# Mutations in an antibody Fv modelled against SdpR

The starting design was an antibody Fv positioned across a helix and the neighbouring strands of the transcriptional repressor SdpR from Pirellulaceae.

Target sequence: MPPTSKSNDIFSAIAEPNRRGLVSLLARLGPMTVGAIVESTELSQPSVSKHLSVLFEVGVVSVDRQGKHRIYKLEAAKLKAVYDWSKSFESLWDHQLARIKTKAESRAFEARKNN

Starting design: VH: EVKLHQSGAELVNPGASVKISCKAPGYDLTKQYTEWVKQRPGHGLEWIGEIKPDTGKTNYNEKFKDKATFTADTSSNTAYMQLSSLTSDDSAVYYCAKQGFSYWGQGTTVTVSS VL: DIELTQSPSSMYASLGERVTITCKASQDIEDELNWFQQKPGKSPKTLIYHASILKDGVPSRFSGSGSGQDYSLIISSLEFEDMGIYYCLQDDSLPDTFGGGTKLELK

All structures and binding changes were computed by a model assessing predicted interfaces, and none was measured. Numbering is sequential along each chain; binder residues are marked VH or VL, and all others belong to the target.

VH Glu50 and VL Asp96 formed salt bridges with target Arg65, as did VL Glu32 and VL Asp91 with Arg70. VL Tyr49 and VL His50 lay against the helix around Ser53, while CDR-H3 reached Glu57.

## 1. VH Asp28

VH aspartate 28, which grazed Lys78, was mutated to alanine. Looking at this mutation, the predicted binding verdict was strongly unfavorable. No reliable pose emerged, which so marginal a contact did not explain.

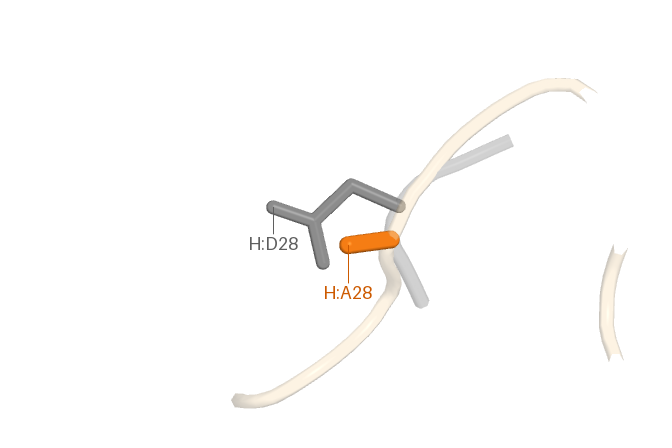
VH Asp28 to alanine, overlaid on the parent pose, with the old side chain gray, the new one orange and no target residue (otherwise blue) close enough to draw. These views use one predicted model apiece and draw its polar contacts as dashes; the text follows the consensus of the predictions, so the two can differ.

## 2. VH Leu29, VL Tyr49 and VL Asp92

This design changed VH leucine 29 to isoleucine, VL tyrosine 49 to histidine and VL aspartate 92 to valine. The tyrosine had rested on Ser53 and Glu57; the leucine had skirted Lys78, and the aspartate Arg65 and Arg70. For this variant, predicted binding deteriorated sharply. Its placement was uncertain, and the smaller ring may have covered the helix poorly.

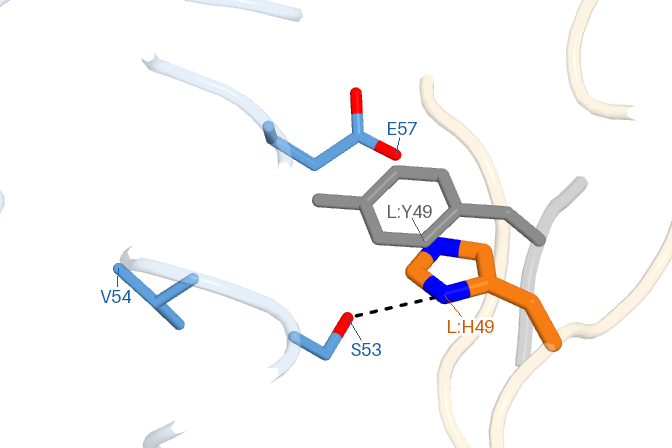
VL Tyr49 to histidine, with target Ser53, Val54 and Glu57.

## 3. VH Gly26, VH Gly100 and VL Asp91

The mutations were VH glycine 26 to histidine, VH glycine 100 to asparagine and VL aspartate 91 to glutamine. The first position lacked steady contacts, the second brushed Phe56, and the third paired with Arg70. The combination seemed highly unfavorable to modelled binding. The pose was unresolved; losing the charge facing Arg70 was one plausible cause.

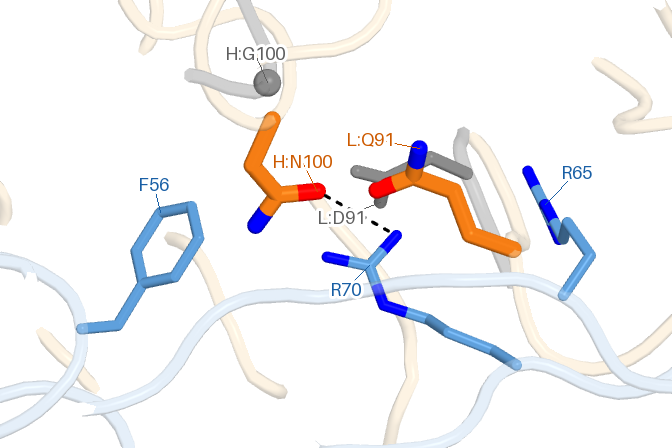
VL Asp91 to glutamine and VH Gly100 to asparagine, with target Phe56, Arg65 and Arg70.

## 4. VH Ser102

VH serine 102, hydrogen-bonded to Glu57, was mutated to phenylalanine. The predicted verdict was neutral, and the parent sequence was retained. The ring lay against Phe56 and Glu57, while VL Tyr49 gained a hydrogen bond to Glu57, so new contacts probably offset the lost bond.

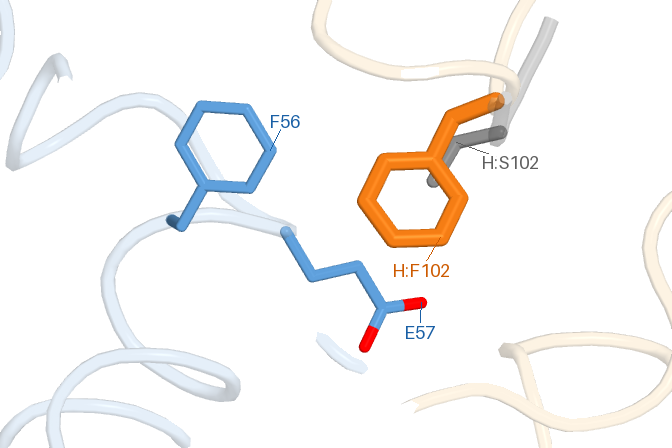
VH Ser102 to phenylalanine, with target Phe56 and Glu57.

## 5. VH Gln32, VH Ser102 and VL Asp91

VH glutamine 32 to arginine accompanied VH serine 102 to arginine and VL aspartate 91 to tyrosine. The glutamine had lightly met Phe56 and the strand at Val61; the others had bonded to Glu57 and Arg70, respectively. Computed binding deteriorated greatly. No dependable pose formed, perhaps because added positive charge and a lost acid suited the target's arginines poorly.

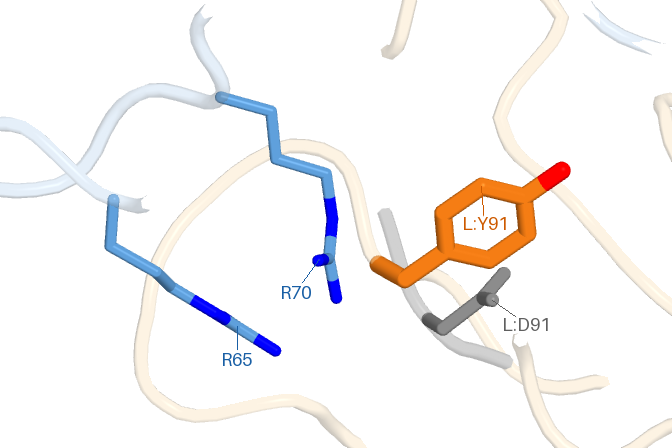
VL Asp91 to tyrosine, with target Arg65 and Arg70.

## 6. VH Lys57, VH Gln99, VH Ser102 and VL Glu30

This design combined VH lysine 57 to serine, VH glutamine 99 to glycine, VH serine 102 to alanine and VL glutamate 30 to aspartate. The lysine had paired with Asp64, the glutamine and serine had bonded to Glu57, and the glutamate had grazed Gln45. The set appeared very unfavorable to predicted binding. The model could not place it, possibly because CDR-H3 had lost its grip on Glu57.

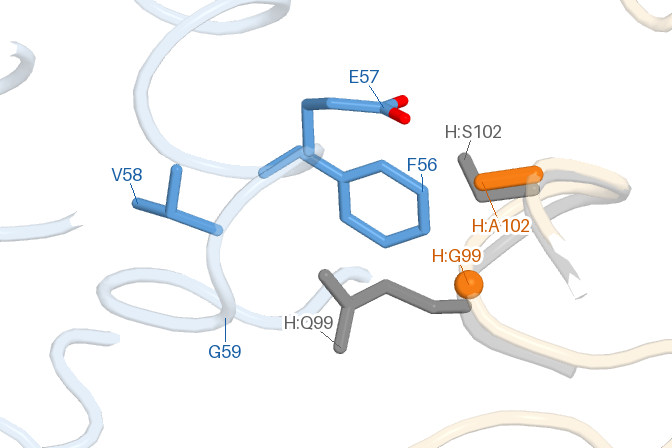
VH Gln99 to glycine and VH Ser102 to alanine, overlaid on the parent pose, with target Phe56 through Gly59.

## 7. VH Lys57

VH lysine 57, salt-bridged to Asp64, was mutated to asparagine. The predicted verdict was favorable, and this design became the parent sequence. The asparagine hardly reached Asp64, but VH Tyr33 now met Arg65 and hydrogen-bonded to its backbone. The shorter, neutral side chain may have eased the approach to this strand.

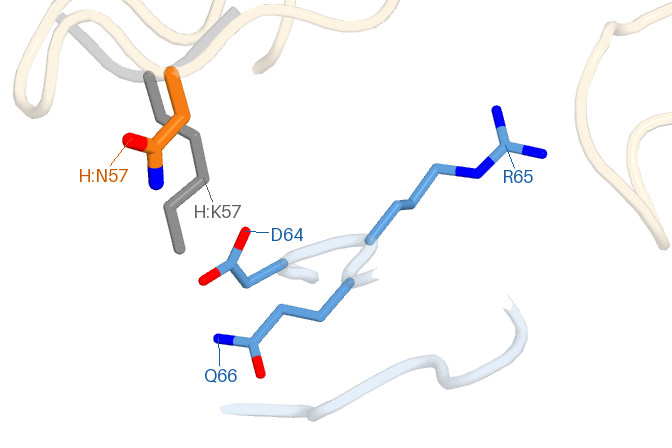
VH Lys57 to asparagine, with target Asp64, Arg65 and Gln66.

## 8. VH Ser102, VL Lys55 and VL Asp56

The mutations were VH serine 102 to phenylalanine, VL lysine 55 to arginine and VL aspartate 56 to glutamate. In the parent, the serine bonded to Glu57, the lysine only skimmed it, and the aspartate bonded to the Ser7 backbone. Predicted binding improved, and all three were carried forward.

VL Arg55 formed a salt bridge with Glu57 and VH Phe102 covered Phe56, although VL Glu56 sat near the like-charged Asp9. VH Gln32 and VH Gln99 gained bonds to the target backbone. Since phenylalanine alone had been neutral earlier, the gain probably involved the VL mutations or the combination.

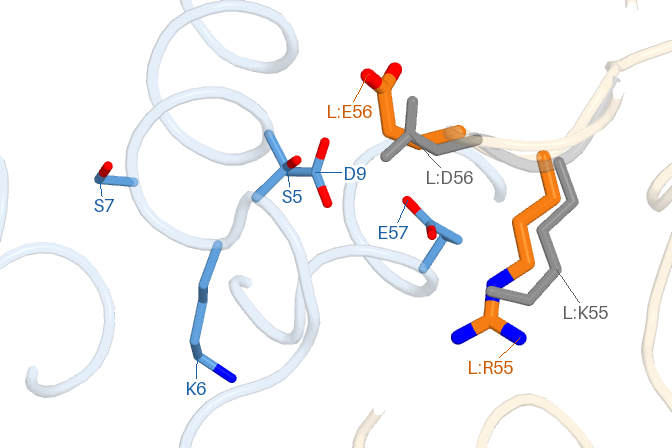
VL Asp56 to glutamate and VL Lys55 to arginine, with target Ser7, Asp9 and Glu57.

## 9. VH Lys31, VH Gln32, VH Gly100 and VL Glu56

VH lysine 31 to glycine, VH glutamine 32 to glutamate, VH glycine 100 to arginine and VL glutamate 56 to aspartate were combined. The old residues had touched Glu75, the Val61 backbone, Phe56 and Asp9, respectively. Together they seemed strongly unfavorable to modelled binding. VH Arg100 approached Arg65 and Arg70, suggesting repulsion, and VH Glu32 lacked the bond to Val61.

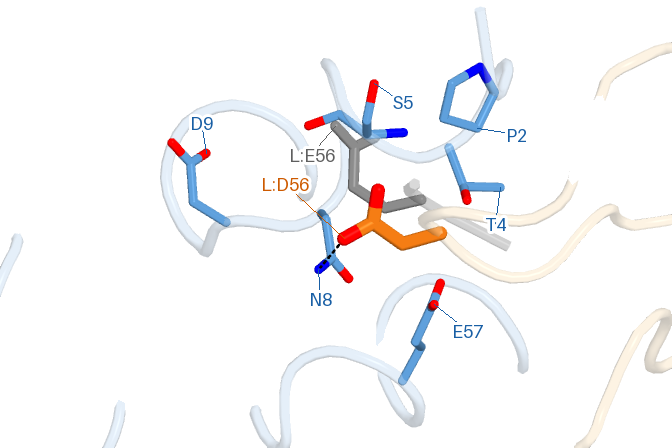
VL Glu56 to aspartate, with target Asn8, Asp9 and Glu57.

## 10. VH Tyr27, VH Phe102, VL Asp91 and VL Ser93

This design changed VH tyrosine 27 to isoleucine, VH phenylalanine 102 to valine, VL aspartate 91 to valine and VL serine 93 to threonine. The tyrosine had no steady partner; the others had engaged Phe56, Arg70 and Lys68, respectively. The computed verdict was decidedly unfavorable. No trustworthy pose emerged, as with earlier designs lacking VL Asp91, although that mutation was never isolated.

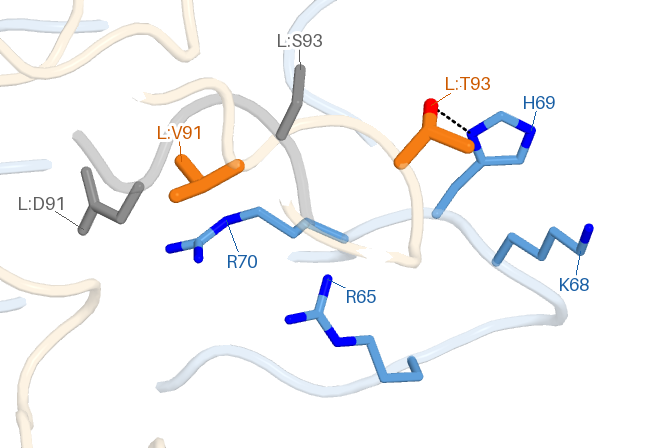
VL Asp91 to valine and VL Ser93 to threonine, with target Arg65, Lys68 and Arg70.

## 11. VH Glu50, VH Gln99, VH Gly100 and VL Asp96

The mutations were VH glutamate 50 to tyrosine, VH glutamine 99 to arginine, VH glycine 100 to methionine and VL aspartate 96 to glutamine. Both acids had paired with Arg65, the glutamine had bonded to the Phe56 and Glu57 backbone, and the glycine had brushed Phe56. Predicted binding deteriorated steeply. The pose was indeterminate, plausibly because Arg65 lost its countercharges.

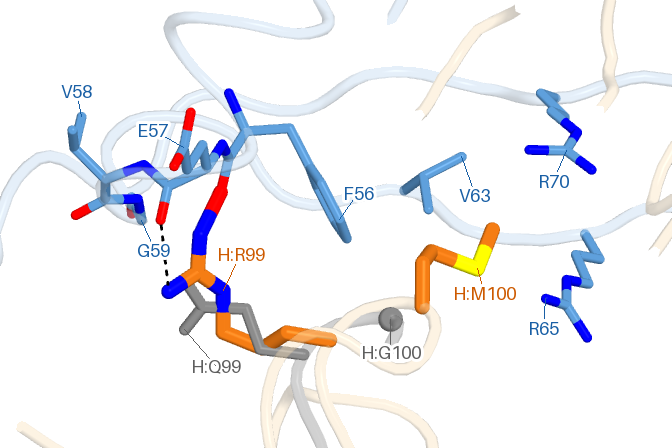
VH Gln99 to arginine and VH Gly100 to methionine, with target Phe56, Glu57, Arg65 and Arg70.

## 12. VH Gln99, VH Gly100, VH Phe102 and VL Glu56

VH glutamine 99 to asparagine joined VH glycine 100 to arginine, VH phenylalanine 102 to glycine and VL glutamate 56 to aspartate. The VH residues had all met Phe56, and the glutamate Asp9. The set appeared highly unfavorable to predicted binding. VH Asn99 bonded to Glu57 but not Phe56, VH Gly102 made no steady contact, and VH Arg100 neared Arg70. Lost packing and repulsion probably both contributed.

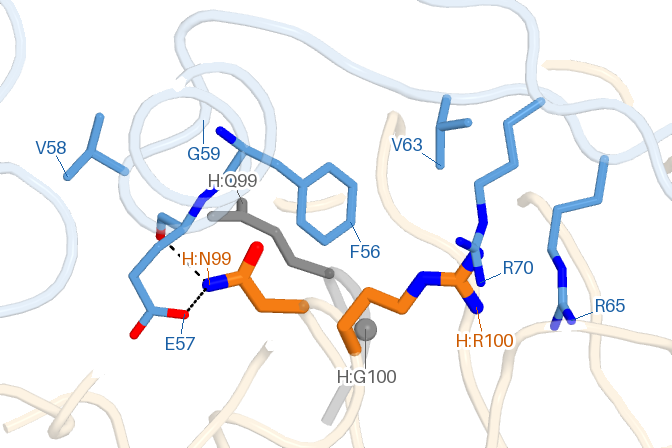
VH Gln99 to asparagine and VH Gly100 to arginine, with target Phe56, Glu57 and Arg70.

## 13. VH Asp28, VH Tyr33 and VL Ser93

This design combined VH aspartate 28 to alanine, VH tyrosine 33 to histidine and VL serine 93 to aspartate. The old residues had grazed Lys78, bonded to Asp64 and Arg65, and bonded to Lys68, respectively. The predicted verdict was neutral, leaving the parent sequence in place.

VH His33 bonded to the Val63 backbone, VL Asp93 bonded to that of Lys68, and VH Glu35 gained a salt bridge with Arg65. These gains may have balanced the lost bonds. The contacts did not explain why VH Ala28 was tolerated here.

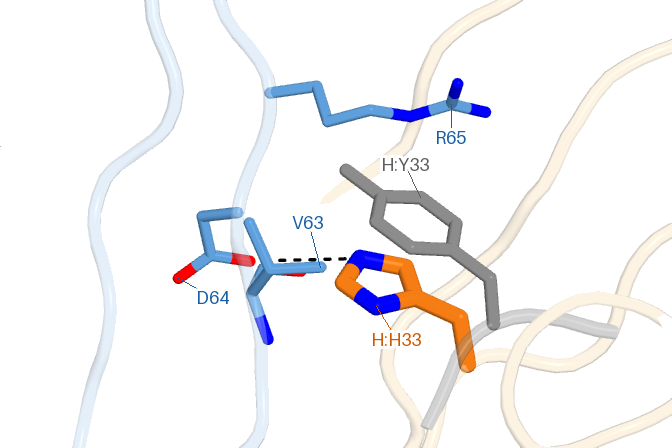
VH Tyr33 to histidine, with target Val63, Asp64 and Arg65.

## 14. VH Lys31, VH Tyr33, VH Asp54 and VL Ser93

VH tyrosine 33 to histidine and VL serine 93 to aspartate recurred, now with VH lysine 31 to glycine and VH aspartate 54 to glutamate. The lysine had rested on Glu75, and the aspartate lacked steady contacts. Predicted binding improved, and this design became the parent sequence.

The pose shifted, the new contacts of design 13 reappeared, and VH Lys52 formed a salt bridge with Asp64. VH Glu54 made no steady contact. Glycine may have permitted the shift, but keeping VH Asp28 could also have mattered.

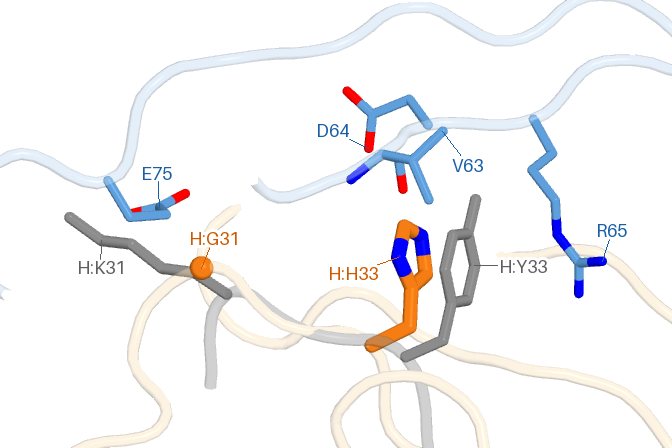
VH Tyr33 to histidine and VH Lys31 to glycine, with target Val63, Asp64, Arg65 and Glu75.

## 15. VH Gln99

VH glutamine 99, bonded to the Phe56 and Glu57 backbone, was mutated to tyrosine. This seemed strongly unfavorable to modelled binding. The tyrosine instead reached Pro2, Gly59 and Lys78, and VH Phe102 lost contact with Phe56. The bulky ring probably could not reproduce the amide's bonds at the helix end.

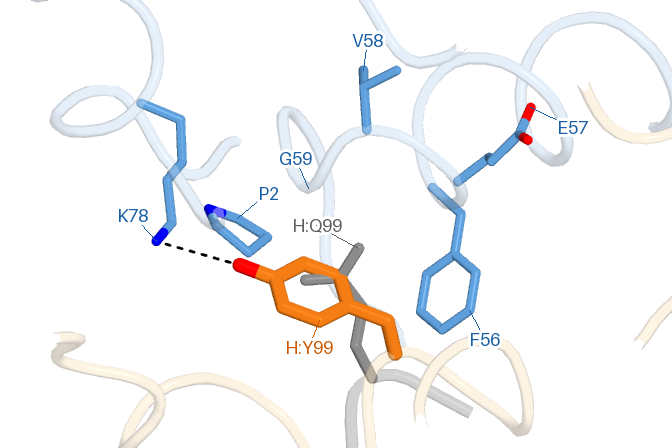
VH Gln99 to tyrosine, with target Pro2, Phe56, Glu57, Gly59 and Lys78.

## What the predictions favored

Design 14 was the best overall, with a confidently modelled interface and predicted binding far better than at the start. It carried VH Gly31, His33, Glu54, Asn57 and Phe102, and VL Arg55, Glu56 and Asp93.

Final design: VH: EVKLHQSGAELVNPGASVKISCKAPGYDLTGQHTEWVKQRPGHGLEWIGEIKPETGNTNYNEKFKDKATFTADTSSNTAYMQLSSLTSDDSAVYYCAKQGFFYWGQGTTVTVSS VL: DIELTQSPSSMYASLGERVTITCKASQDIEDELNWFQQKPGKSPKTLIYHASILREGVPSRFSGSGSGQDYSLIISSLEFEDMGIYYCLQDDDLPDTFGGGTKLELK

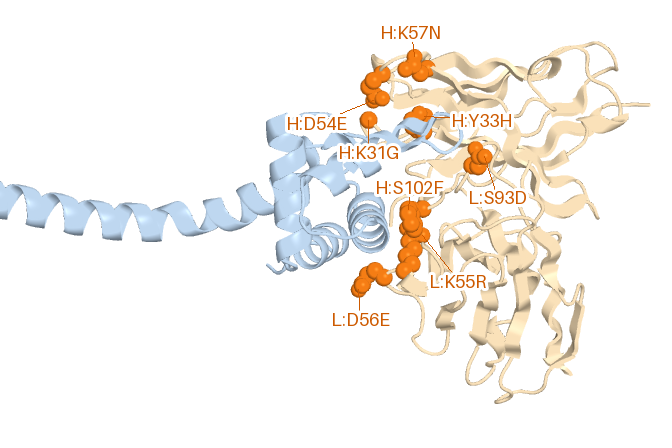
The final complex, with the target pale blue, the binder pale orange and side chains differing from the start as orange spheres.

The predictions favored acids around the target's basic patch: VH Glu35, VH Glu50 and VL Asp96 at Arg65; VL Glu32 and VL Asp91 at Arg70; and VL Asp92 and VL Asp93 at Lys68. The target's own acids were met by bases, Asp64 by VH Lys52 and Glu57 by VL Arg55.

Exposed target backbone suited hydrogen-bonding side chains: VH Gln99 at the helix end, and VH Gln32 and VH His33 along the strand. The helix face accommodated the rings of VL Tyr49, VL His50 and VH Phe102.

The clearest mutation to avoid was tyrosine at VH 99. Designs that removed the acids facing Arg65 or Arg70, or replaced VH Gly100 with a larger residue, were also predicted to bind far worse, although each carried other mutations.